Side-chain replacements in an antibody Fv modelled against UPF0125 protein DZC52_14130

The target was UPF0125 protein DZC52_14130 from Pseudomonadota.

Target sequence: MAAERIAIEVAAALPGRQVVVPLEVPRGTTLAQAVVLADLPAKLPGLEVDENRLGVFGTRRRPDEAVAEGDRVEVYRPLTADPKEVRRQLAELARARKGKG

Starting Fv, numbered sequentially along each chain: VH: EVQLQESGPSLVKPSQTLSLTCSVTGDSITSNRWSWIRKFPGNKLEYMGYISHSGSTYYHPSLKSRISITRDTSKNQHYLQLSSVTTEDTATYYCANDILEYWGEGTLVTVSA VL: DIVLTQSPATLSVTPGDSVSLSCRASQSVEKLLHWYQQKSHESPRLLIKYGSQRASGIPSRFSGSGSGTDFTLSINSVETEDFGMYFCQQDLELPYTFGGGTKLEIK

Backbone model:
């Protein structure tokens, strides 16, 4: 029996730049592991990754939570109290999914 | 600072159940995944399993019929039970956090008649 | 299970020597490979995570490299407190596994 693998994406954005990395990972892979596997520094220079600022579909999640089939793991920039900035970050990640594949 | 401490009997007879407690200070056990690892004589390390922040568990397949990992969130403790032990279960037992960065001091459990 | 093979089993050195320890995985673990030190009567201490990132408080004489199946821990100018056991560990796939260890001892 082959090891079960699931398909996910890891997404990150900086002002004016974004990336979405498709991955196939073993079942049980955590958000933190998925972000390491995506190799984001090579793909989006200048990005600061903090495992305490990760989420799925706009919702913060713990770094040790297992990902699920079809999840998009998102790397957030430092939190701001401004709801408009949070919505902006989410819009940038959504646009990266639709426009750049 | 997160600190972990194992406790329990140091001597267990064959066929009995080994029971250990991991006490966590400096963090809530619902904020992390917590693991059990054992080190056999001869420096062989074995990952035994974990309990997640939500209470779900993973067990090493070779132990699955004998192992139980549980918790008591009000005491900030998690527990290891290993049933039907033999002398081959003699080892130092450690608890650790998810990324195995913080380890307890370890407790030697000897299985002997 | 992913088997991690460490070599050499024992390394006898004089303080001040620079050394390299090898860990080879039976299949790719990508960058999900970590290194630990364990001295006598102590718990394992995380040295290097994700192949090359030093853990907090670890002296710069320790460095890690590699990805996939071949990993190296380097100690530049071994100090007397560095003697002990060194283990690699993978967390790509459950069950997580450890290498058999390398003993670093005084010559």
């Amino acid at each position: 029996m082959a090891a079960e693998r699931i398909a996910i994406e890891v997404a990150a954005a900086l002002p004016g730049r974004q990336v979405v990395v498709p991955l196939e990972v073993p079942r049980g892979t955590t958000l933190a592991q998925a972000v390491v596997l995506a190799d984001l520094p090579a793909k989006l220079p200048g990005l600061e990754v903090d495992e305490n600022r990760l989420g799925v579909f706009g919702t913060r999640r713990r770094p040790d939570e297992a990902v699920a089939e079809g999840d998009r793991v998102e790397v957030y920039r430092p939190l701001t109290a401004d709801p408009k900035e949070v919505r902006r970050q989410l819009a940038e990640l959504a646009r990266a999914r639709k426009g750049k594949g | 600072e997160v600190q972990l401490q194992e406790s329990g009997p140091s001597l267990v007879k064959p066929s009995q159940t080994l029971s250990l407690t991991c006490s966590v200070t400096g963090d809530s056990i619902t904020s992390n995944r917590w693991s059990w690892i054992r080190k056999f004589p001869g420096n062989k390390l074995e990952y035994m399993g974990y309990i997640s922040h939500s209470g779900s568990t993973y067990y090493h397949p070779s132990l699955k019929s004998r192992i139980s990992i549980t918790r008591d969130t009000s005491k900030n403790q998690h527990y290891l039970q290993l049933s039907s032990v033999t002398t081959e279960d003699t080892a130092t037992y450690y608890c650790a956090n998810d990324i195995l960065e913080y380890w307890g001091e370890g407790t030697l459990v000897t299985v002997s008649a | 299970d992913i088997v991690l093979t460490q070599s050499p089993a024992t390394l006898s050195v004089t303080p001040g020597d620079s050394v390299s320890l090898s860990c080879r995985a039976s299949q790719s673990v990508e960058k999900l490979l970590h290194w630990y030190q364990q001295k006598s009567h102590e718990s394992p201490r995380l040295l290097i995570k994700y192949g090359s990132q030093r853990a907090s408080g670890i002296p710069s004489r320790f460095s890690g490299s590699g990805s996939g199946t071949d990993f190296t821990l380097s100690i530049n100018s071994v100090e007397t407190e560095d003697f002990g056991m060194y283990f690699c560990q993978q967390d790509l796939e459950l069950p997580y596994t450890f290498g058999g260890g390398t003993k670093l001892e005084i010559k």

All structures and binding outcomes described here were predicted by computation, and none came from an assay.

Round 1. The starting Fv, serving as the template, received S to E at position 31 and I to L at position 99, both in VH. Predicted binding strength stayed about the same, and neither replacement was kept. In CDR-H1, E31 retained the serine's backbone hydrogen bond to target R62 and added packing and a salt bridge with that arginine. In CDR-H3, L99 grazed target E51, whereas I99 had made no steady contact. The added charge pairing thus brought no evident net benefit here.

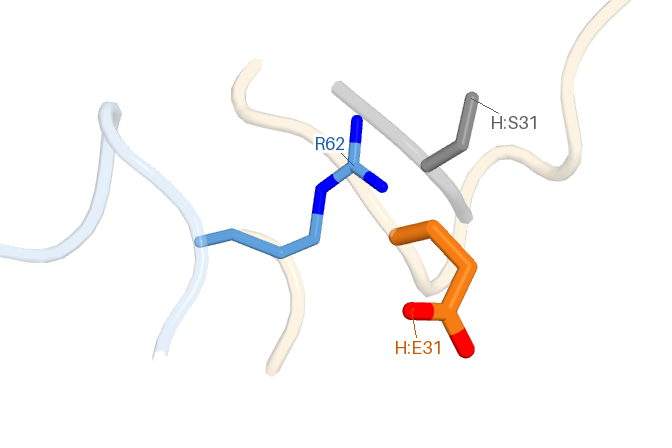
VH S to E at position 31 beside target R62, with the old side chain gray, the new one orange and target residues blue. Throughout, dashed lines are the polar contacts of just the one model drawn; only those that persist from model to model count as bonds in the text.

Round 2. The replacements were N to R at VH position 32 and L to M at VL position 32. Predicted affinity fell, and both were dropped. In the template, VH N32 lay at the edge of target D64, while VL L32 in CDR-L1 packed against Q33, V36 and L37 of a target helix. The variant could not be placed reliably. A bulky arginine or the loss of leucine's branched shape might have been responsible.

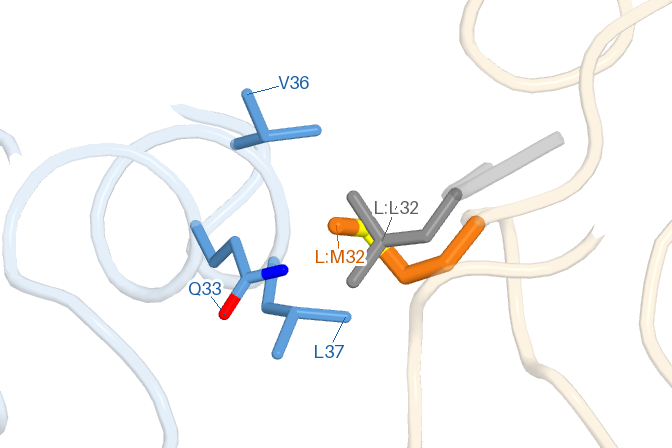
VL L to M at position 32, with target Q33, V36 and L37.

Round 3. E to W at VL position 30 was checked in silico and looked like a large downgrade, so the template was retained. E30, in CDR-L1, had packed against target L37. Although a hydrophobic ring might seem a natural partner for leucine, no dependable pose emerged, possibly because the indole was too large for this spot beside the helix.

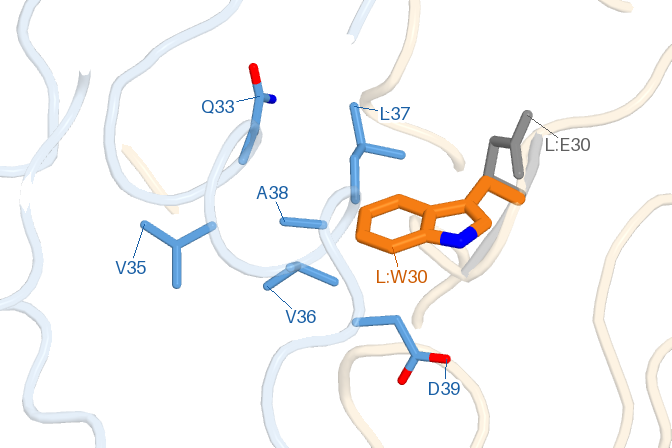
VL E to W at position 30, with target Q33 and V35 to D39.

Round 4. S to E at position 31, N to G at position 32 and I to L at position 99 were combined in VH. Tighter binding was computed, and this variant became the template. E31 packed on target R62 and formed a salt bridge with it, although the backbone hydrogen bond was lost. G32 only brushed target R62 and D64. L99 now packed on target D64, while VH D98 ceased to do so. Since round 1 differed only in retaining N32, glycine made the difference in this background, perhaps by giving the loops room or flexibility to settle against the target.

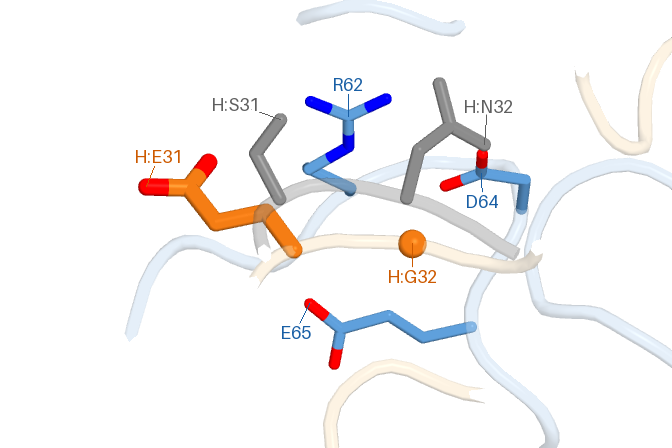
VH S to E at position 31 and N to G at position 32, with target R62, D64 and E65.

Round 5. Relative to the template, Y to G at VL position 50 was predicted to disfavor complex formation and was not adopted. In CDR-L2, Y50 had packed on target V36 and hydrogen-bonded to target E51; glycine kept only a marginal contact with V36. New packing appeared elsewhere, of VH L99 on target A32 and P63 and of VL K31 on target D39, but apparently did not make up for the missing ring.

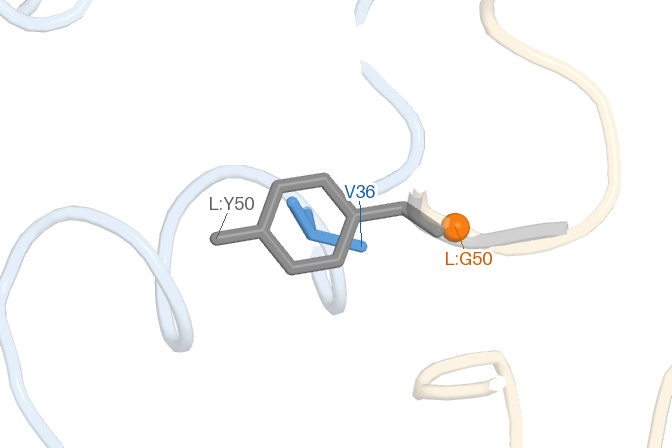
VL Y to G at position 50, with target V36.

Round 6. Upon K to D at position 49 and L to F at position 92, both in VL, the complex was predicted to form far less readily. Both were discarded. The framework residue K49 had formed a salt bridge with target E51, and L92 in CDR-L3 had packed on target L37. No credible pose remained. Placing an acid opposite E51 could have turned attraction into repulsion, and phenylalanine could have crowded L37, but the two effects were not separated.

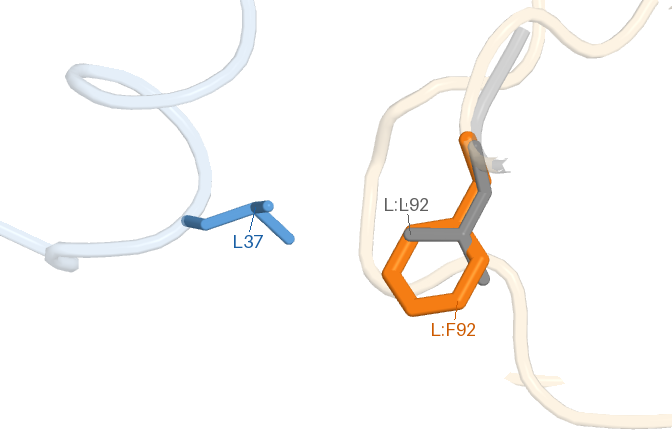
VL L to F at position 92, with target L37.

Round 7. This variant carried G to D at VH position 32, L to E at VH position 99 and D to S at VL position 91. Its predicted binding weakened, and the template stood. VH D32 lay near target D64 and VH E99 near target E51, each facing a like charge. VH D98 also moved close to D64, and the salt bridge from VL K49 to E51 disappeared. In CDR-L3, S91 kept the backbone hydrogen bond to target Q33 but lost the aspartate's side-chain bond and packing. Repulsion from the acidic target loops was a plausible contributor.

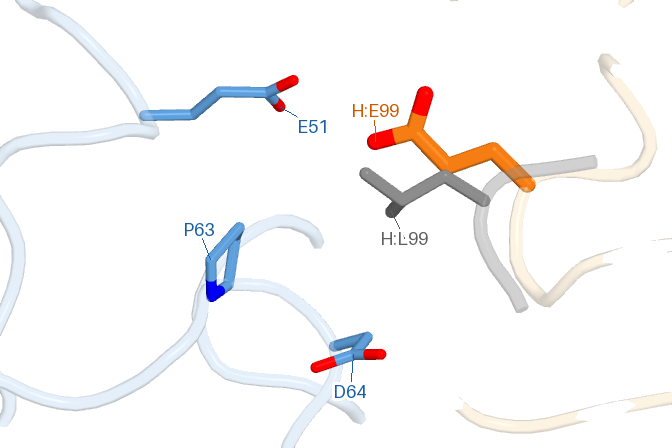
VH L to E at position 99, with target E51, P63 and D64.

Round 8. The replacements were G to R at VH position 32 and Y to F at VL position 96. Affinity was predicted to drop, and neither was retained. Despite its complementary charge, VH R32 only skimmed target D64. Removing the hydroxyl of VL Y96, in CDR-L3, eliminated its hydrogen bond to target Q33. VH L99 also lost its packing on D64, which the like-charged VH D98 approached instead. Either replacement could have accounted for the decline.

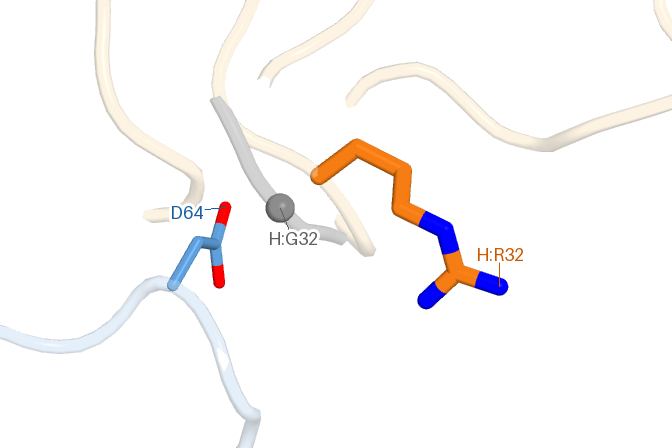
VH G to R at position 32, with target D64.

Round 9. E to Y at VH position 101, together with Y to H at VL position 50, looked like an upgrade in silico, and both entered the template. In CDR-H3, E101 had placed a negative charge near target E51, whereas Y101 packed on that glutamate and hydrogen-bonded to it. VL H50 gave up the tyrosine's bond to E51 but still packed on target V36, and VH L99 gained packing on target P63. Exchanging a repulsion for a hydrogen bond offered a likely explanation, although neither replacement was examined alone.

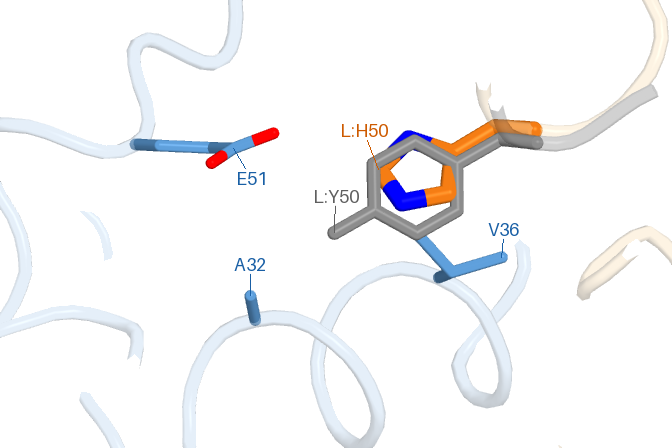
VL Y to H at position 50, with target A32, V36 and E51.

Round 10. For D to E at VL position 91, weaker binding was computed, and aspartate was kept. Glutamate preserved the packing and backbone hydrogen bond with target Q33 but not the side-chain hydrogen bond. The charge was unchanged, which suggested that the longer acid was less well placed against the glutamine.

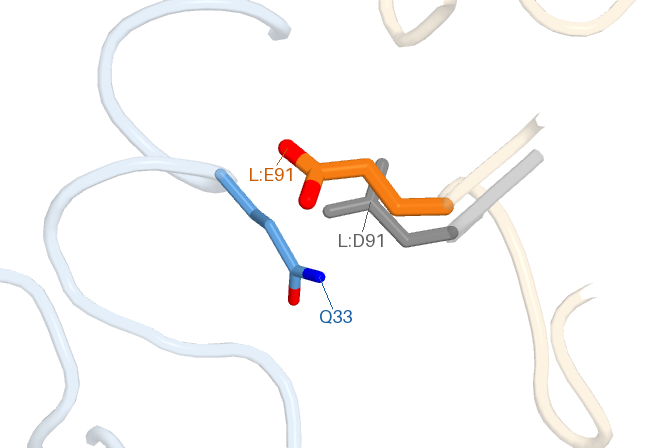
VL D to E at position 91, with target Q33.

Round 11. Relative to the template, D to G at VH position 98 was predicted to favor complex formation strongly, and it was carried forward. In CDR-H3, D98 had made only a glancing contact with target T30, and G98 made an equally light one with target D64. The neighboring VH L99 gained packing on target A32. These modest changes did not fully explain so large an effect. Glycine may have let the loop seat more closely, while removing an acid that had approached D64 in several earlier models.

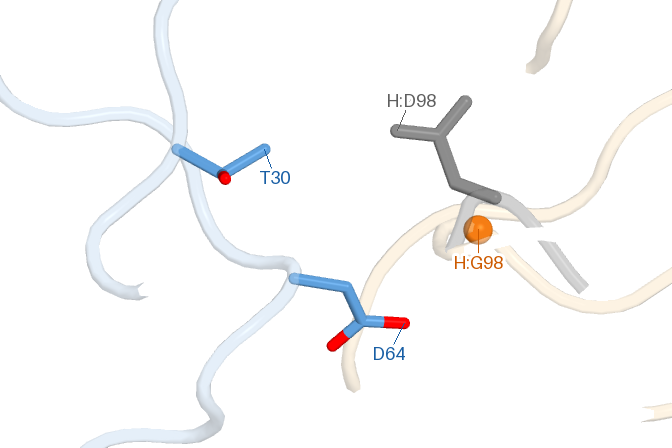
VH D to G at position 98, with target T30 and D64.

Round 12. Upon S to N at VH position 28 and D to L at VL position 91, the complex was predicted to form about as readily, and the template was unchanged. Both residues at position 28, in CDR-H1, sat at the fringe of target R62. VL L91 kept only the backbone hydrogen bond to target Q33. VL E93 gained packing on target P26, while VH L99 lost it on target A32. The side-chain bond from D91 therefore appeared dispensable in this setting, and the contacts did not explain why leucine was tolerated when glutamate had not been.

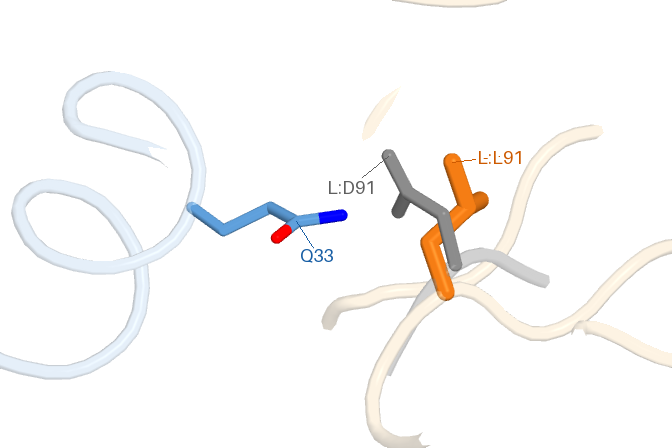
VL D to L at position 91, with target Q33.

Round 13. For R to A at VH position 33, predicted binding strength held roughly steady, and the replacement was not taken up. R33, in CDR-H1, had hydrogen-bonded to the backbone of target G28 and packed on target D64. Alanine lost both interactions but kept the backbone hydrogen bond to D64. New contacts may have compensated: VH G98 made its own backbone bond to D64, VH L99 packed on target T30, and VL E93 packed on target P26.

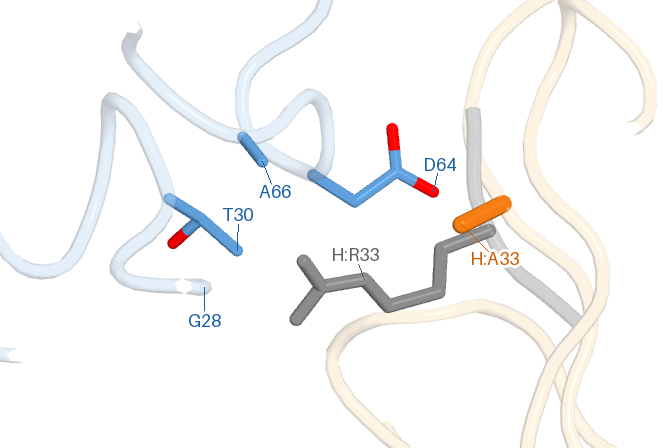
VH R to A at position 33, with target G28, T30, D64 and A66.

Round 14. The replacements were G to S at VH position 32 and D to K at VL position 91. Predicted affinity declined, and both were set aside. VH S32 gained a hydrogen bond to target R62, as did the backbone of VH E31. However, VL K91 retained only the backbone bond to target Q33, and VH L99 lost its packing on target A32. Similar losses had been tolerated in round 12, so the contacts alone did not identify the cause.

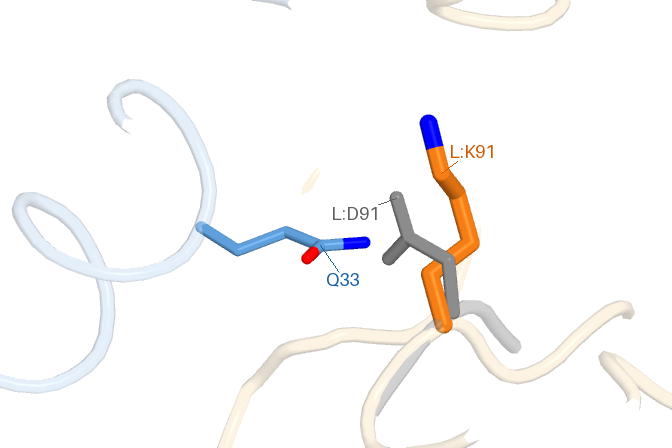
VL D to K at position 91, with target Q33.

Round 15. L to R at position 32 and H to W at position 50, both in VL, were checked in silico and looked like a severe downgrade. Neither was kept. L32 had covered target Q33, V36 and L37, and H50 had packed on V36; the variant gave no trustworthy pose. A charged side chain against this largely hydrophobic helix face, an oversized ring, or both could have disrupted the fit.

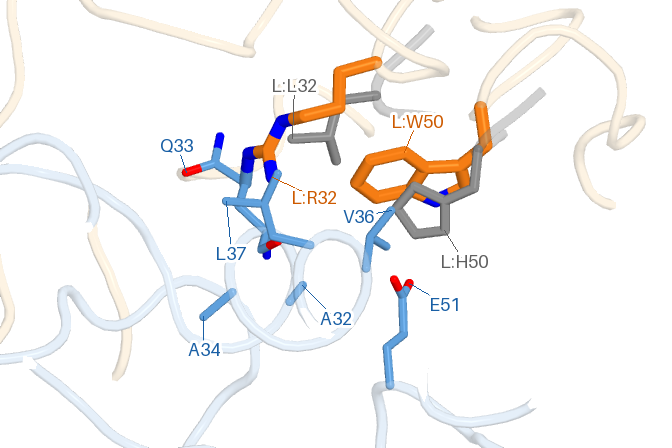
VL L to R at position 32 and H to W at position 50, with target A32, Q33, A34, V36, L37 and E51.

Round 16. E to W at VH position 31, G to Q at VH position 32 and Y to T at VL position 96 were introduced together. Much weaker binding was computed, and the template was retained. VH W31 packed on target D64 and could not replace the salt bridge to target R62. VH Q32 packed on target R62, D64 and E65 and made a backbone hydrogen bond to D64, but VH H53 lost its packing on E65. VL T96 lacked the tyrosine's bond to target Q33. The added bulk in CDR-H1 apparently failed to offset the losses and may itself have hindered the fit.

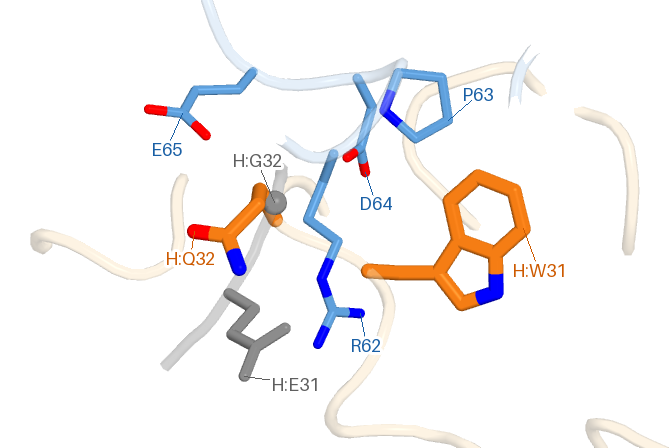
VH G to Q at position 32 and E to W at position 31, with target R62, P63, D64 and E65.

Round 17. Relative to the template, E to Q at VH position 31 was predicted to leave complex formation essentially unaffected, and glutamate stayed. Glutamine still packed on target R62 and formed a hydrogen bond in place of the salt bridge. In keeping with round 1, a negative charge here seemed optional.

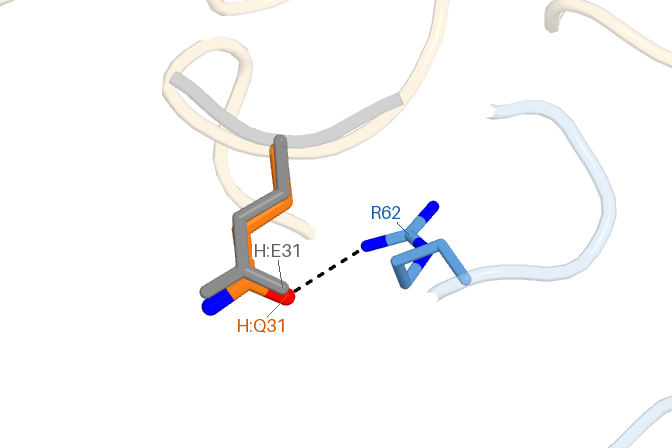
VH E to Q at position 31, with target R62.

The best design overall was the template established in round 11, which had a confidently modelled interface and was predicted to bind far better than the starting Fv. It carried E31, G32, G98, L99 and Y101 in VH and H50 in VL.

Final sequence: VH: EVQLQESGPSLVKPSQTLSLTCSVTGDSITEGRWSWIRKFPGNKLEYMGYISHSGSTYYHPSLKSRISITRDTSKNQHYLQLSSVTTEDTATYYCANGLLYYWGEGTLVTVSA VL: DIVLTQSPATLSVTPGDSVSLSCRASQSVEKLLHWYQQKSHESPRLLIKHGSQRASGIPSRFSGSGSGTDFTLSINSVETEDFGMYFCQQDLELPYTFGGGTKLEIK

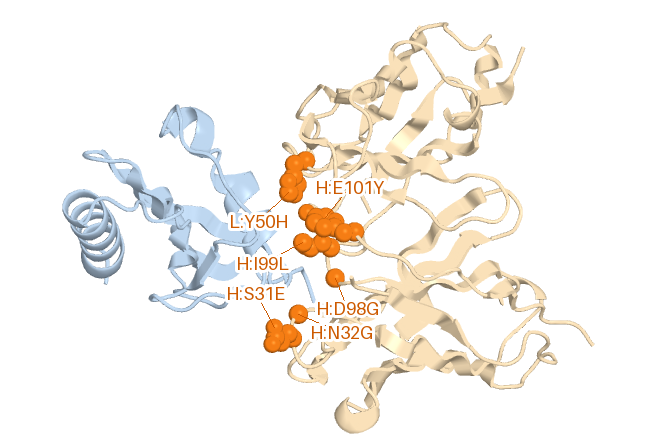
The whole final complex, with the target pale blue, the Fv pale orange and side chains that differ from the start shown as orange spheres.

On the target helix, the predictions favored moderately sized VL side chains: L32 and L92 against the hydrophobic face, E30 beside target L37, and a histidine or tyrosine ring at position 50 over target V36. Target Q33 was engaged by the hydroxyl of VL Y96 and by VL D91, although leucine was tolerated at position 91 in one combination and glutamate was disfavored. Target E51 was best matched by the positive charge of VL K49 and the hydrogen-bonding ring of VH Y101.

At the target loop from R62 to E65, the predictions favored glycine at VH positions 32 and 98, where the gains were most clearly isolated, with VH L99 packing on target A32, P63 and D64. Target R62 formed salt bridges with VH D27 and E31, though glutamine served about as well at position 31. VH H53 packed on target E65, and VH position 33 made a backbone bond to target D64 with either arginine or alanine. The features to avoid, several of them seen only in combination, were acids facing target E51 or D64, larger residues at VH position 32, tryptophan or arginine crowded against the helix, and loss of the ring at VL position 50 or of the tyrosine at VL position 96.